# Editing a minibinder against the KH-like domain of Der

The binder covers a surface on the KH-like domain of the GTPase Der from Syntrophotalea carbinolica that runs from an exposed helix, across a tyrosine-bearing strand, to loops rich in lysine and arginine.

Target sequence: RQVPTGVLNRVLEEAVLSHAPPMVQGKRLKFYYMTQTGVRPPSFVVFGNRATGVHFSYERYLSNKLREAFGFSGCPIRLKFKDRN

Starting minibinder, 75 residues: QEPLDEDGLTRRQRRLLSPEAGRRYFRQARRDLAEDEADGEISAEDRAESVRALRRIARDFGPDMAEDLERILRQ

Co-folded model of the target and the binder:
Amino acid sequence: RQVPTGVLNRVLEEAVLSHAPPMVQGKRLKFYYMTQTGVRPPSFVVFGNRATGVHFSYERYLSNKLREAFGFSGCPIRLKFKDRN
Amino acid sequence: QEPLDEDGLTRRQRRLLSPEAGRRYFRQARRDLAEDEADGEISAEDRAESVRALRRIARDFGPDMAEDLERILRQ
Repeated sequence: RQVPTGVLNRVLEEAVLSHAPPMVQGKRLKFYYMTQTGVRPPSFVVFGNRATGVHFSYERYLSNKLREAFGFSGCPIRLKFKDRN
Repeated sequence: QEPLDEDGLTRRQRRLLSPEAGRRYFRQARRDLAEDEADGEISAEDRAESVRALRRIARDFGPDMAEDLERILRQ
């Protein structure tokens, strides 16, 4: 299912505000925006400054937040991270 | 399954697109991109590309808010 992109990005923002990602090499990890790239399974890309340095436990945290927000419980999702640099 | 409004959004999803939330989100996004460009972490071109993506995102907040949110990104 395609989710509205504005809602998707607000869910990302709220997840980060609730639990910030760990620093990467002493610097804040920032996520600029995310997009949905697929629906079977639901697939997403998060763009940021050091997004490829995200810890796998934080990736799991975000995946769980997406499942909660959009009703993907029990559904595999794909979540990729890319840097804008 | 929660009822969807005429735009296909649940009540929770509609709340996420509120004017106050939108302005807060876009001000922070602008600050983050400006800071990272000033620090040399992203190029001006990379910032411009991210700004274009954020302008597309602004449209989901509705036409009245989209204009305001795009104005925020230009500041």

All structures and binding outcomes here are computed, and none has been measured. A script chooses the edits, and each mutant is built from and compared with the current lead, the best design so far. Target residues are labelled as such, and all others belong to the binder.

## L9M, L16A and L33P

L9, in a loop, touches target P4. L16 in helix 1 lies against target R10 and E14, with a backbone hydrogen bond to the arginine, and L33 in helix 2 meets target Y32.

Together these edits tend to worsen predicted binding greatly, so the starting design stays. No reliable complex emerges. Proline may disrupt helix 2, though its effect is not isolated.

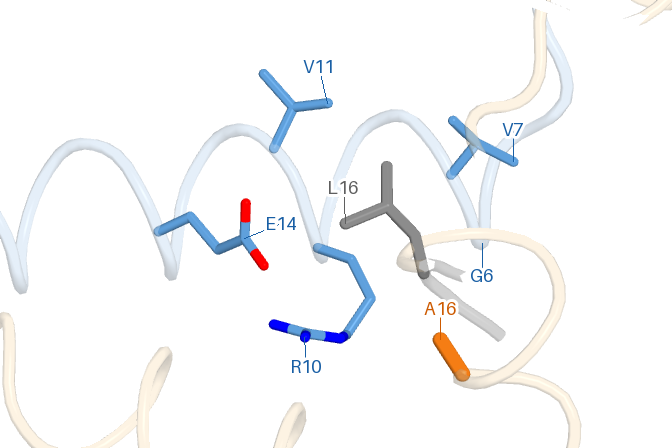
L16A, overlaid on the earlier pose near target R10 and E14, with the old side chain gray, the new one orange and target residues blue. Each close-up shows one of several predicted models, with close polar atoms joined by dashes; the text goes by what most predictions agree on, which may be fewer bonds.

## L17F and D32L

L17 in helix 1 rests on target G6 and V7, and D32 in helix 2 on target K30.

Checked in silico, the pair looks like a large downgrade and is dropped. The binder's placement becomes uncertain. Phenylalanine may crowd the target helix, or leucine may suit the lysine poorly.

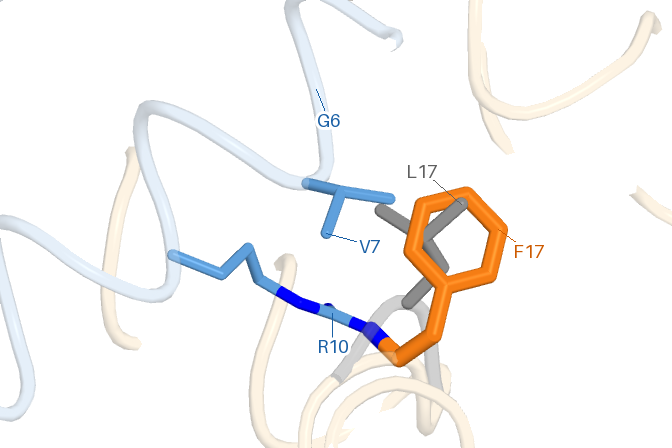
L17F beside target G6, V7 and R10.

## A21L, L54F and F61Y

A21 in helix 2 and F61 in helix 3 both touch target R10. L54, also in helix 3, only grazes target Y32 and Y33.

Relative to the current lead, predicted affinity is about level, and the edits are not kept. L21 and Y61 still meet target R10, and F54 now packs against both tyrosines. D46 gains a hydrogen bond to the backbone of target N85, but Y25 loses target N9 and L16 loses target E14. Gains and losses may cancel.

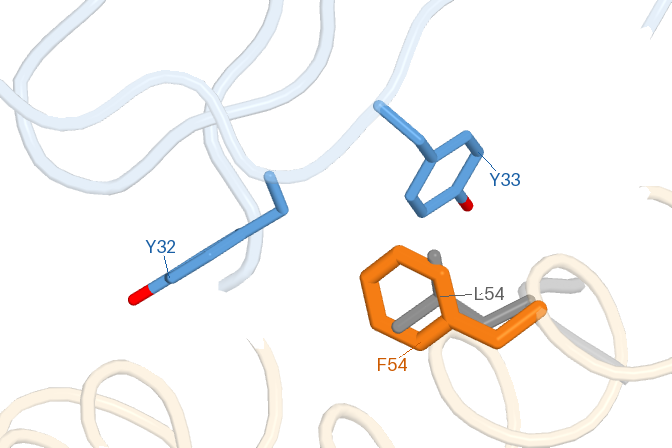
L54F with target Y32 and Y33.

## D32N and E67R

D32 sits against target K30, while E67 in helix 4 has no lasting target contact.

Against the current lead, this mutant wins on predicted affinity, and both edits carry forward. N32 still touches target K30, and R67 finds no steady partner. A21 and I57 lose their packing on target R10 and Y33, respectively. The contacts do not explain the gain.

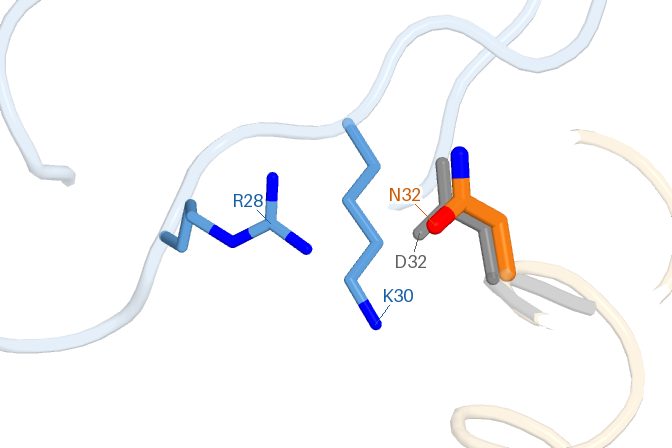
D32N near target R28 and K30.

## Y25R, N32D and E41D

Y25 in helix 2 lies on target R10 and E13, and N32 touches target K30. E41, in the loop after helix 2, forms a salt bridge with target R50.

The predicted outcome for binding is a steep decline, and the lead stands. R25 keeps target E13 and hydrogen-bonds to the backbone of target Y32, but leaves target R10. D32 still touches target K30, D41 pairs with target K27 and R50, and L16 loses target E14. Replacing an aromatic ring with a positive charge near target R10 is a plausible cost.

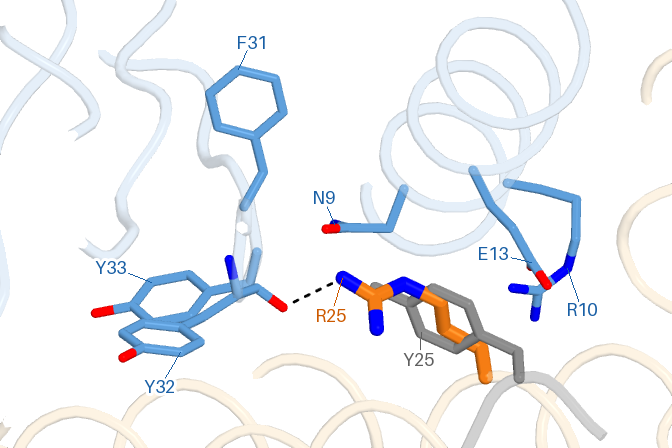
Y25R among target N9, R10, E13 and Y32.

## E6A, Q28R and E41D

Neither E6 in the opening loop nor Q28 in helix 2 contacts the target steadily. E41 pairs with target R50.

With these edits, the complex is expected to form more readily, and the mutant becomes the current lead. R28 makes a salt bridge with target E13 and lies against target L17, while D41 keeps the pairing with target R50 and A6 stays unengaged. Arginine's long chain and charged tip suit this mixed patch and may explain the gain, although no edit is isolated.

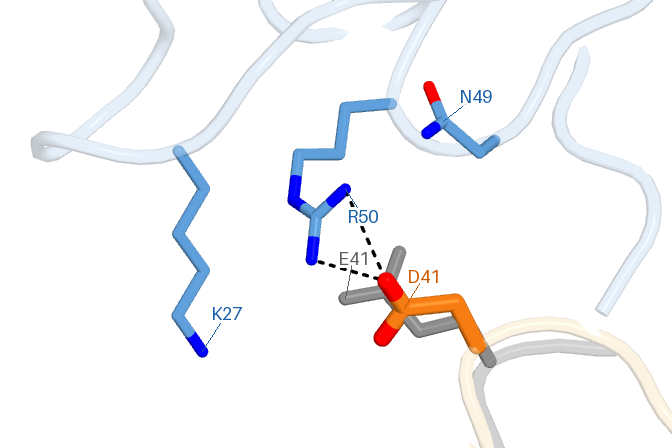
E41D with target K27, N49 and R50.

## D41R and E49I

D41 pairs with target R50, and E49 in helix 3 with target R84.

This combination tends to worsen modelled binding sharply and is discarded. Both salt bridges disappear. R41 instead touches target M23 and forms a backbone hydrogen bond with target R28, bringing like charges close, while I49 packs against target Y32 and R84. This basic region probably prefers acidic partners.

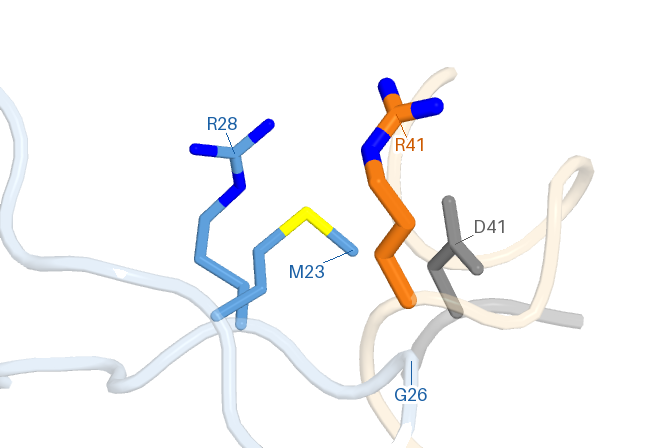
D41R near target M23, G26 and R28, with the old binder overlaid on the new pose.

## L4V, A34D and R47Y

L4 in the opening loop, A34 in helix 2 and R47 in helix 3 all lack steady target contacts.

Checked in silico, the set looks like an upgrade, and it joins the current lead. The new side chains make no steady contacts either. Elsewhere, D60 gains packing on target T5 and F61 on target G6, while D46 loses packing on target N85. The benefit may be indirect, but its source is unclear.

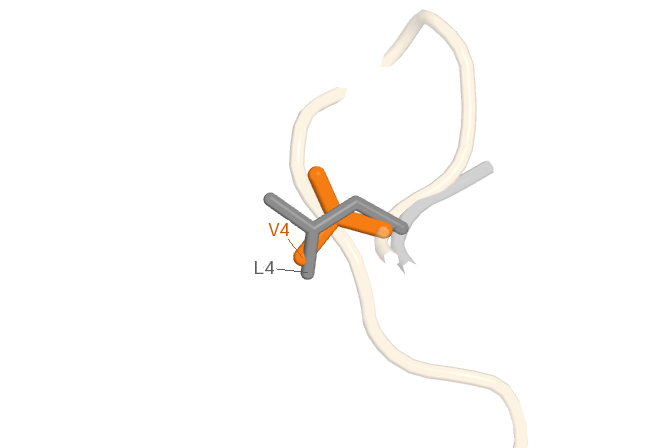
L4V, with no target residue close enough to draw.

## L16Y, Y25R and R28A

L16 covers target R10 and E14, Y25 covers target N9, R10 and E13, and R28 engages target E13 and L17.

Relative to the current lead, predicted affinity is much lower, so the edits are dropped. No dependable arrangement is found, perhaps because neighbouring holds on the target helix all change at once.

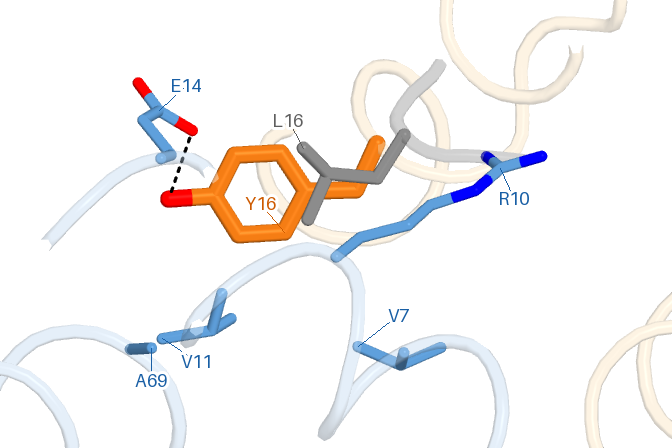
L16Y near target V7, R10, V11 and E14.

## N32Y, D60V and F61Y

N32 touches target K30 and hydrogen-bonds to it through its own backbone. D60 in helix 3 hydrogen-bonds to the backbone of target T5 and G6, and F61 rests on target G6 and R10.

Against the current lead, this mutant loses heavily on predicted affinity and is set aside. It cannot be placed with confidence. Valine's side chain cannot accept hydrogen bonds at the start of the target helix, and tyrosine may be too bulky at position 32.

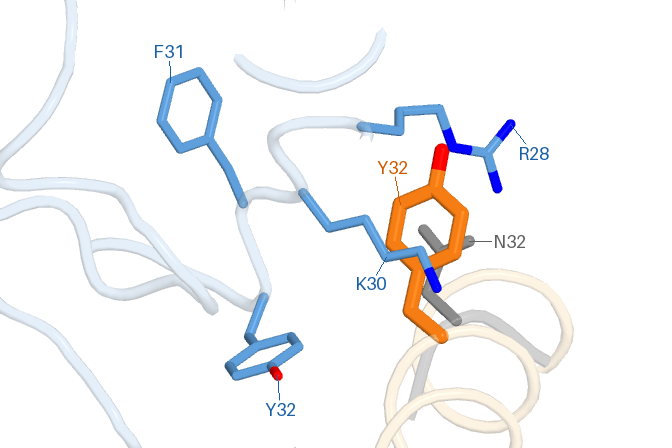
The binder's N32Y beside target R28, K30, F31 and Y32.

## Y25H, R28K and N32W

Along helix 2, Y25 meets target N9, R10 and E13, R28 meets target E13 and L17, and N32 meets target K30.

The computed outcome for binding is a large decline, leaving the lead unchanged. H25 keeps its neighbours and adds a hydrogen bond to target R10, and W32 touches target K30 and Y32. K28 retains the salt bridge but loses target L17, while D36, D60 and F61 each lose some packing. Those losses may outweigh the additions.

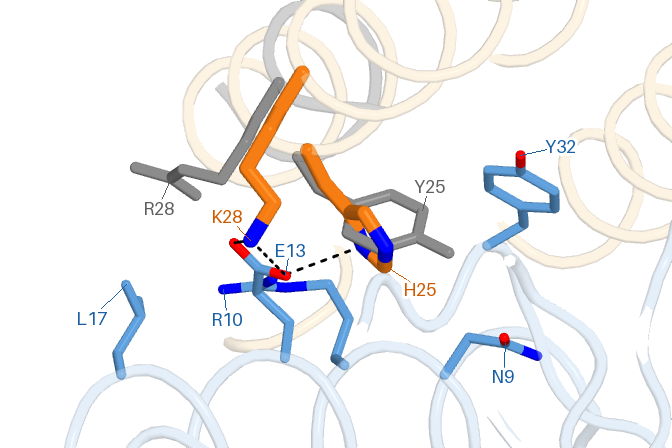
Y25H and R28K with target N9, R10, E13 and L17.

## L16F, D41H and I42V

L16 lies on target R10 and E14. In the current lead, D41 pairs with target K27 and R50, and its loop neighbour I42 nestles against target Y32, R84 and N85.

With these edits, the complex is predicted to form far less readily, and none is kept. Without a trustworthy structure, added bulk at 16, lost charge at 41 and reduced packing at 42 all remain possible causes.

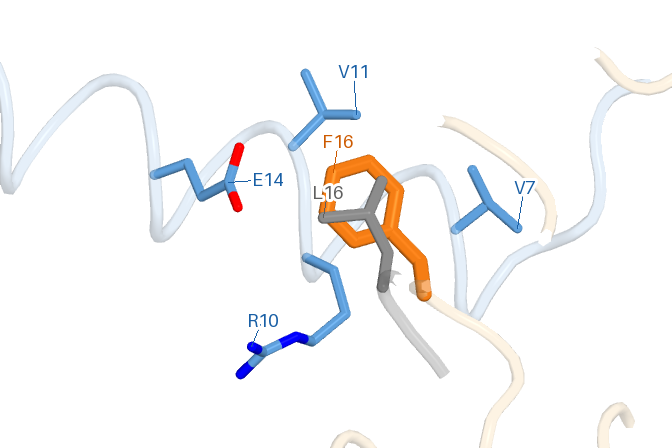
L16F beside target V7, R10, V11 and E14.

## L16K, Y25I and R28K

L16, Y25 and R28 together line the target helix, contacting target N9, R10, E13, E14 and L17.

These edits tend to worsen predicted binding severely and are rejected. The binder has no well-defined position. K16 could be repelled by target R10, and isoleucine may replace tyrosine's broad ring poorly.

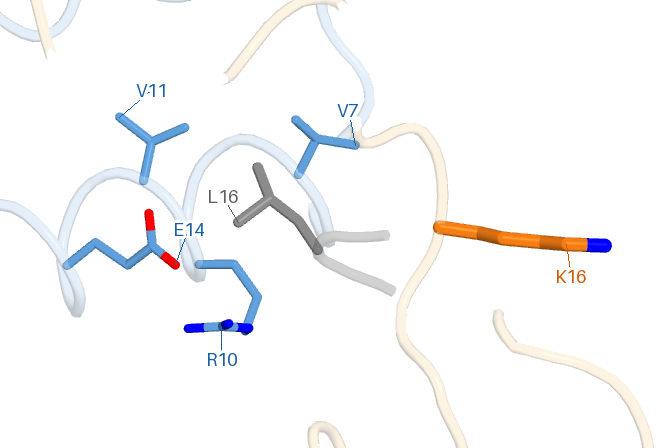
L16K, overlaid on the earlier pose, near target R10 and E14.

## R28Q and D60E

R28 engages target E13 and L17, while D60 hydrogen-bonds to the backbone of target T5 and G6.

Checked in silico, the pair looks like a major downgrade, and the lead holds. Q28 has no steady partner. E60 preserves the hydrogen bonds and also touches target P4, but F61 loses target G6. Losing arginine's contacts probably matters, though the longer acid may contribute.

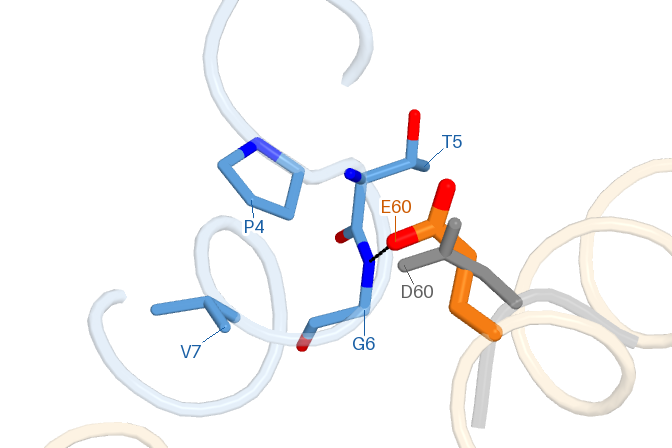
D60E with target P4, T5, G6 and V7.

## L33I and I42G

L33 and I42 both pack against target Y32, and I42 also reaches target R84 and N85.

Relative to the current lead, modelled affinity falls steeply, and neither edit stays. I33 loses steady contact, and G42 only brushes target R84. New polar contacts form with target R28, Y33 and R84, while those from R12 to target E14 and from D36 to target N49 vanish. The additions apparently cannot replace nonpolar packing around target Y32.

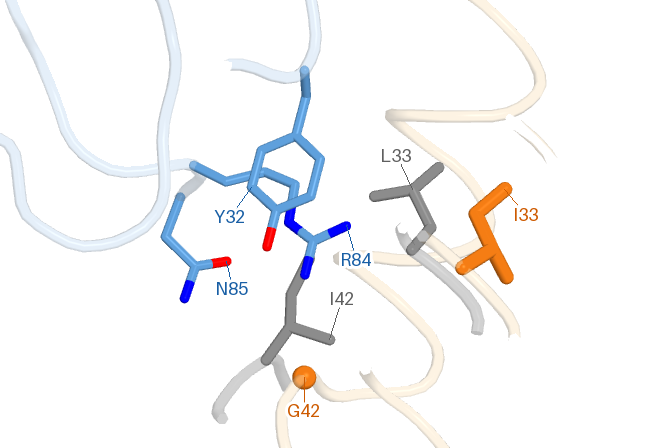
I42G and L33I near target Y32, R84 and N85.

## R24K, D36T and I57T

In helix 2, R24 has no steady partner, whereas D36 forms a salt bridge with target K30 and hydrogen bonds with target Y32 and N49. I57 in helix 3 touches target N9.

Against the current lead, this mutant loses on predicted affinity and is dropped. K24 stays unengaged, T57 shifts to target T5, and T36 retains only packing on target Y32. The loss of aspartate's polar network is the likeliest reason.

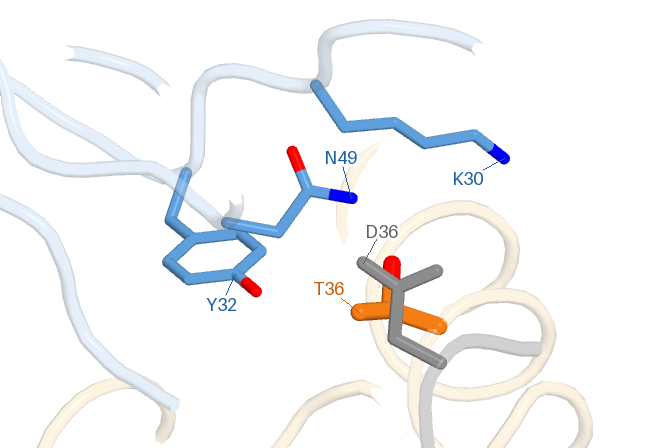
D36T with target K30, Y32 and N49.

## I42F and D60Y

I42 sits among target Y32, R84 and N85, and D60 caps the target helix at T5 and G6.

The predicted outcome for binding is a sharp decline, and the lead remains. No convincing complex results. The rings may be too large for these sites, and tyrosine lacks aspartate's capping carboxylate.

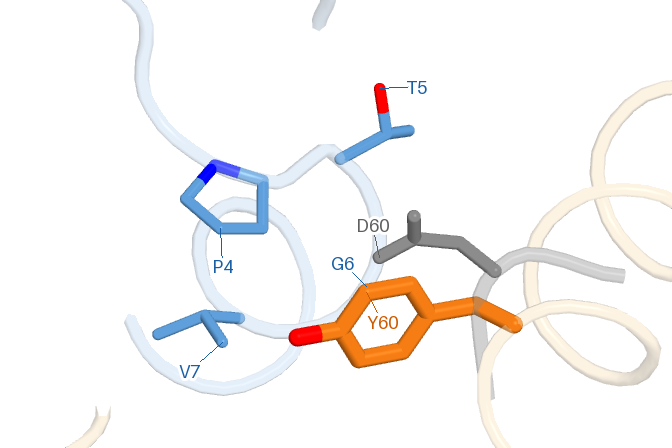
D60Y beside target P4, T5, G6 and V7.

## The final design and what the target wants

The best design is the lead formed by adding L4V, A34D and R47Y to the earlier D32N, E67R, E6A, Q28R and E41D. It is predicted to bind far better than the start, with a confidently modelled interface.

Final sequence: QEPVDADGLTRRQRRLLSPEAGRRYFRRARRNLDEDEADGDISAEDYAESVRALRRIARDFGPDMARDLERILRQ

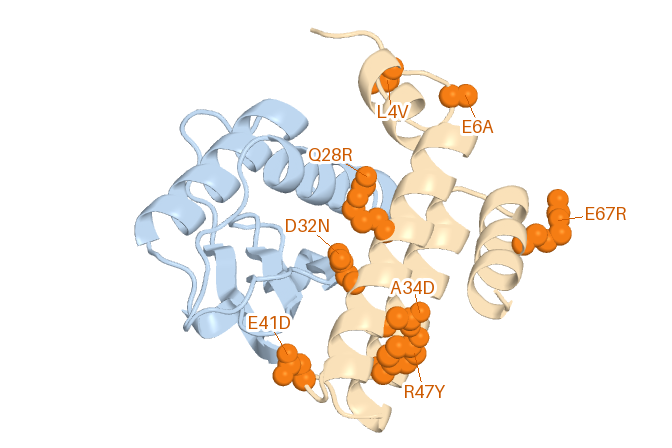
The final complex, with the target pale blue, the binder pale orange and side chains that differ from the start as orange spheres.

Along the target helix, the predictions favor leucines at 16 and 17, tyrosine at 25 over target N9, R10 and E13, and arginine at 28 reaching target E13 and L17. Aspartate at 60 caps the start of that helix, with an aromatic ring at 61 alongside.

Around target Y32, they favor medium-sized nonpolar side chains, L33 and I42. The basic patch formed by target K27, K30, R50 and R84 suits acids at 35, 36, 41 and 49, with a compact, polar asparagine at 32.

The predictions disfavor mutants that put aromatic bulk at 16, 17, 32, 42 or 60, replace Y25 or R28, strip the acids facing the basic patch, shrink I42, or place proline in helix 2. Every mutant combines edits, so these preferences at single positions remain inferences.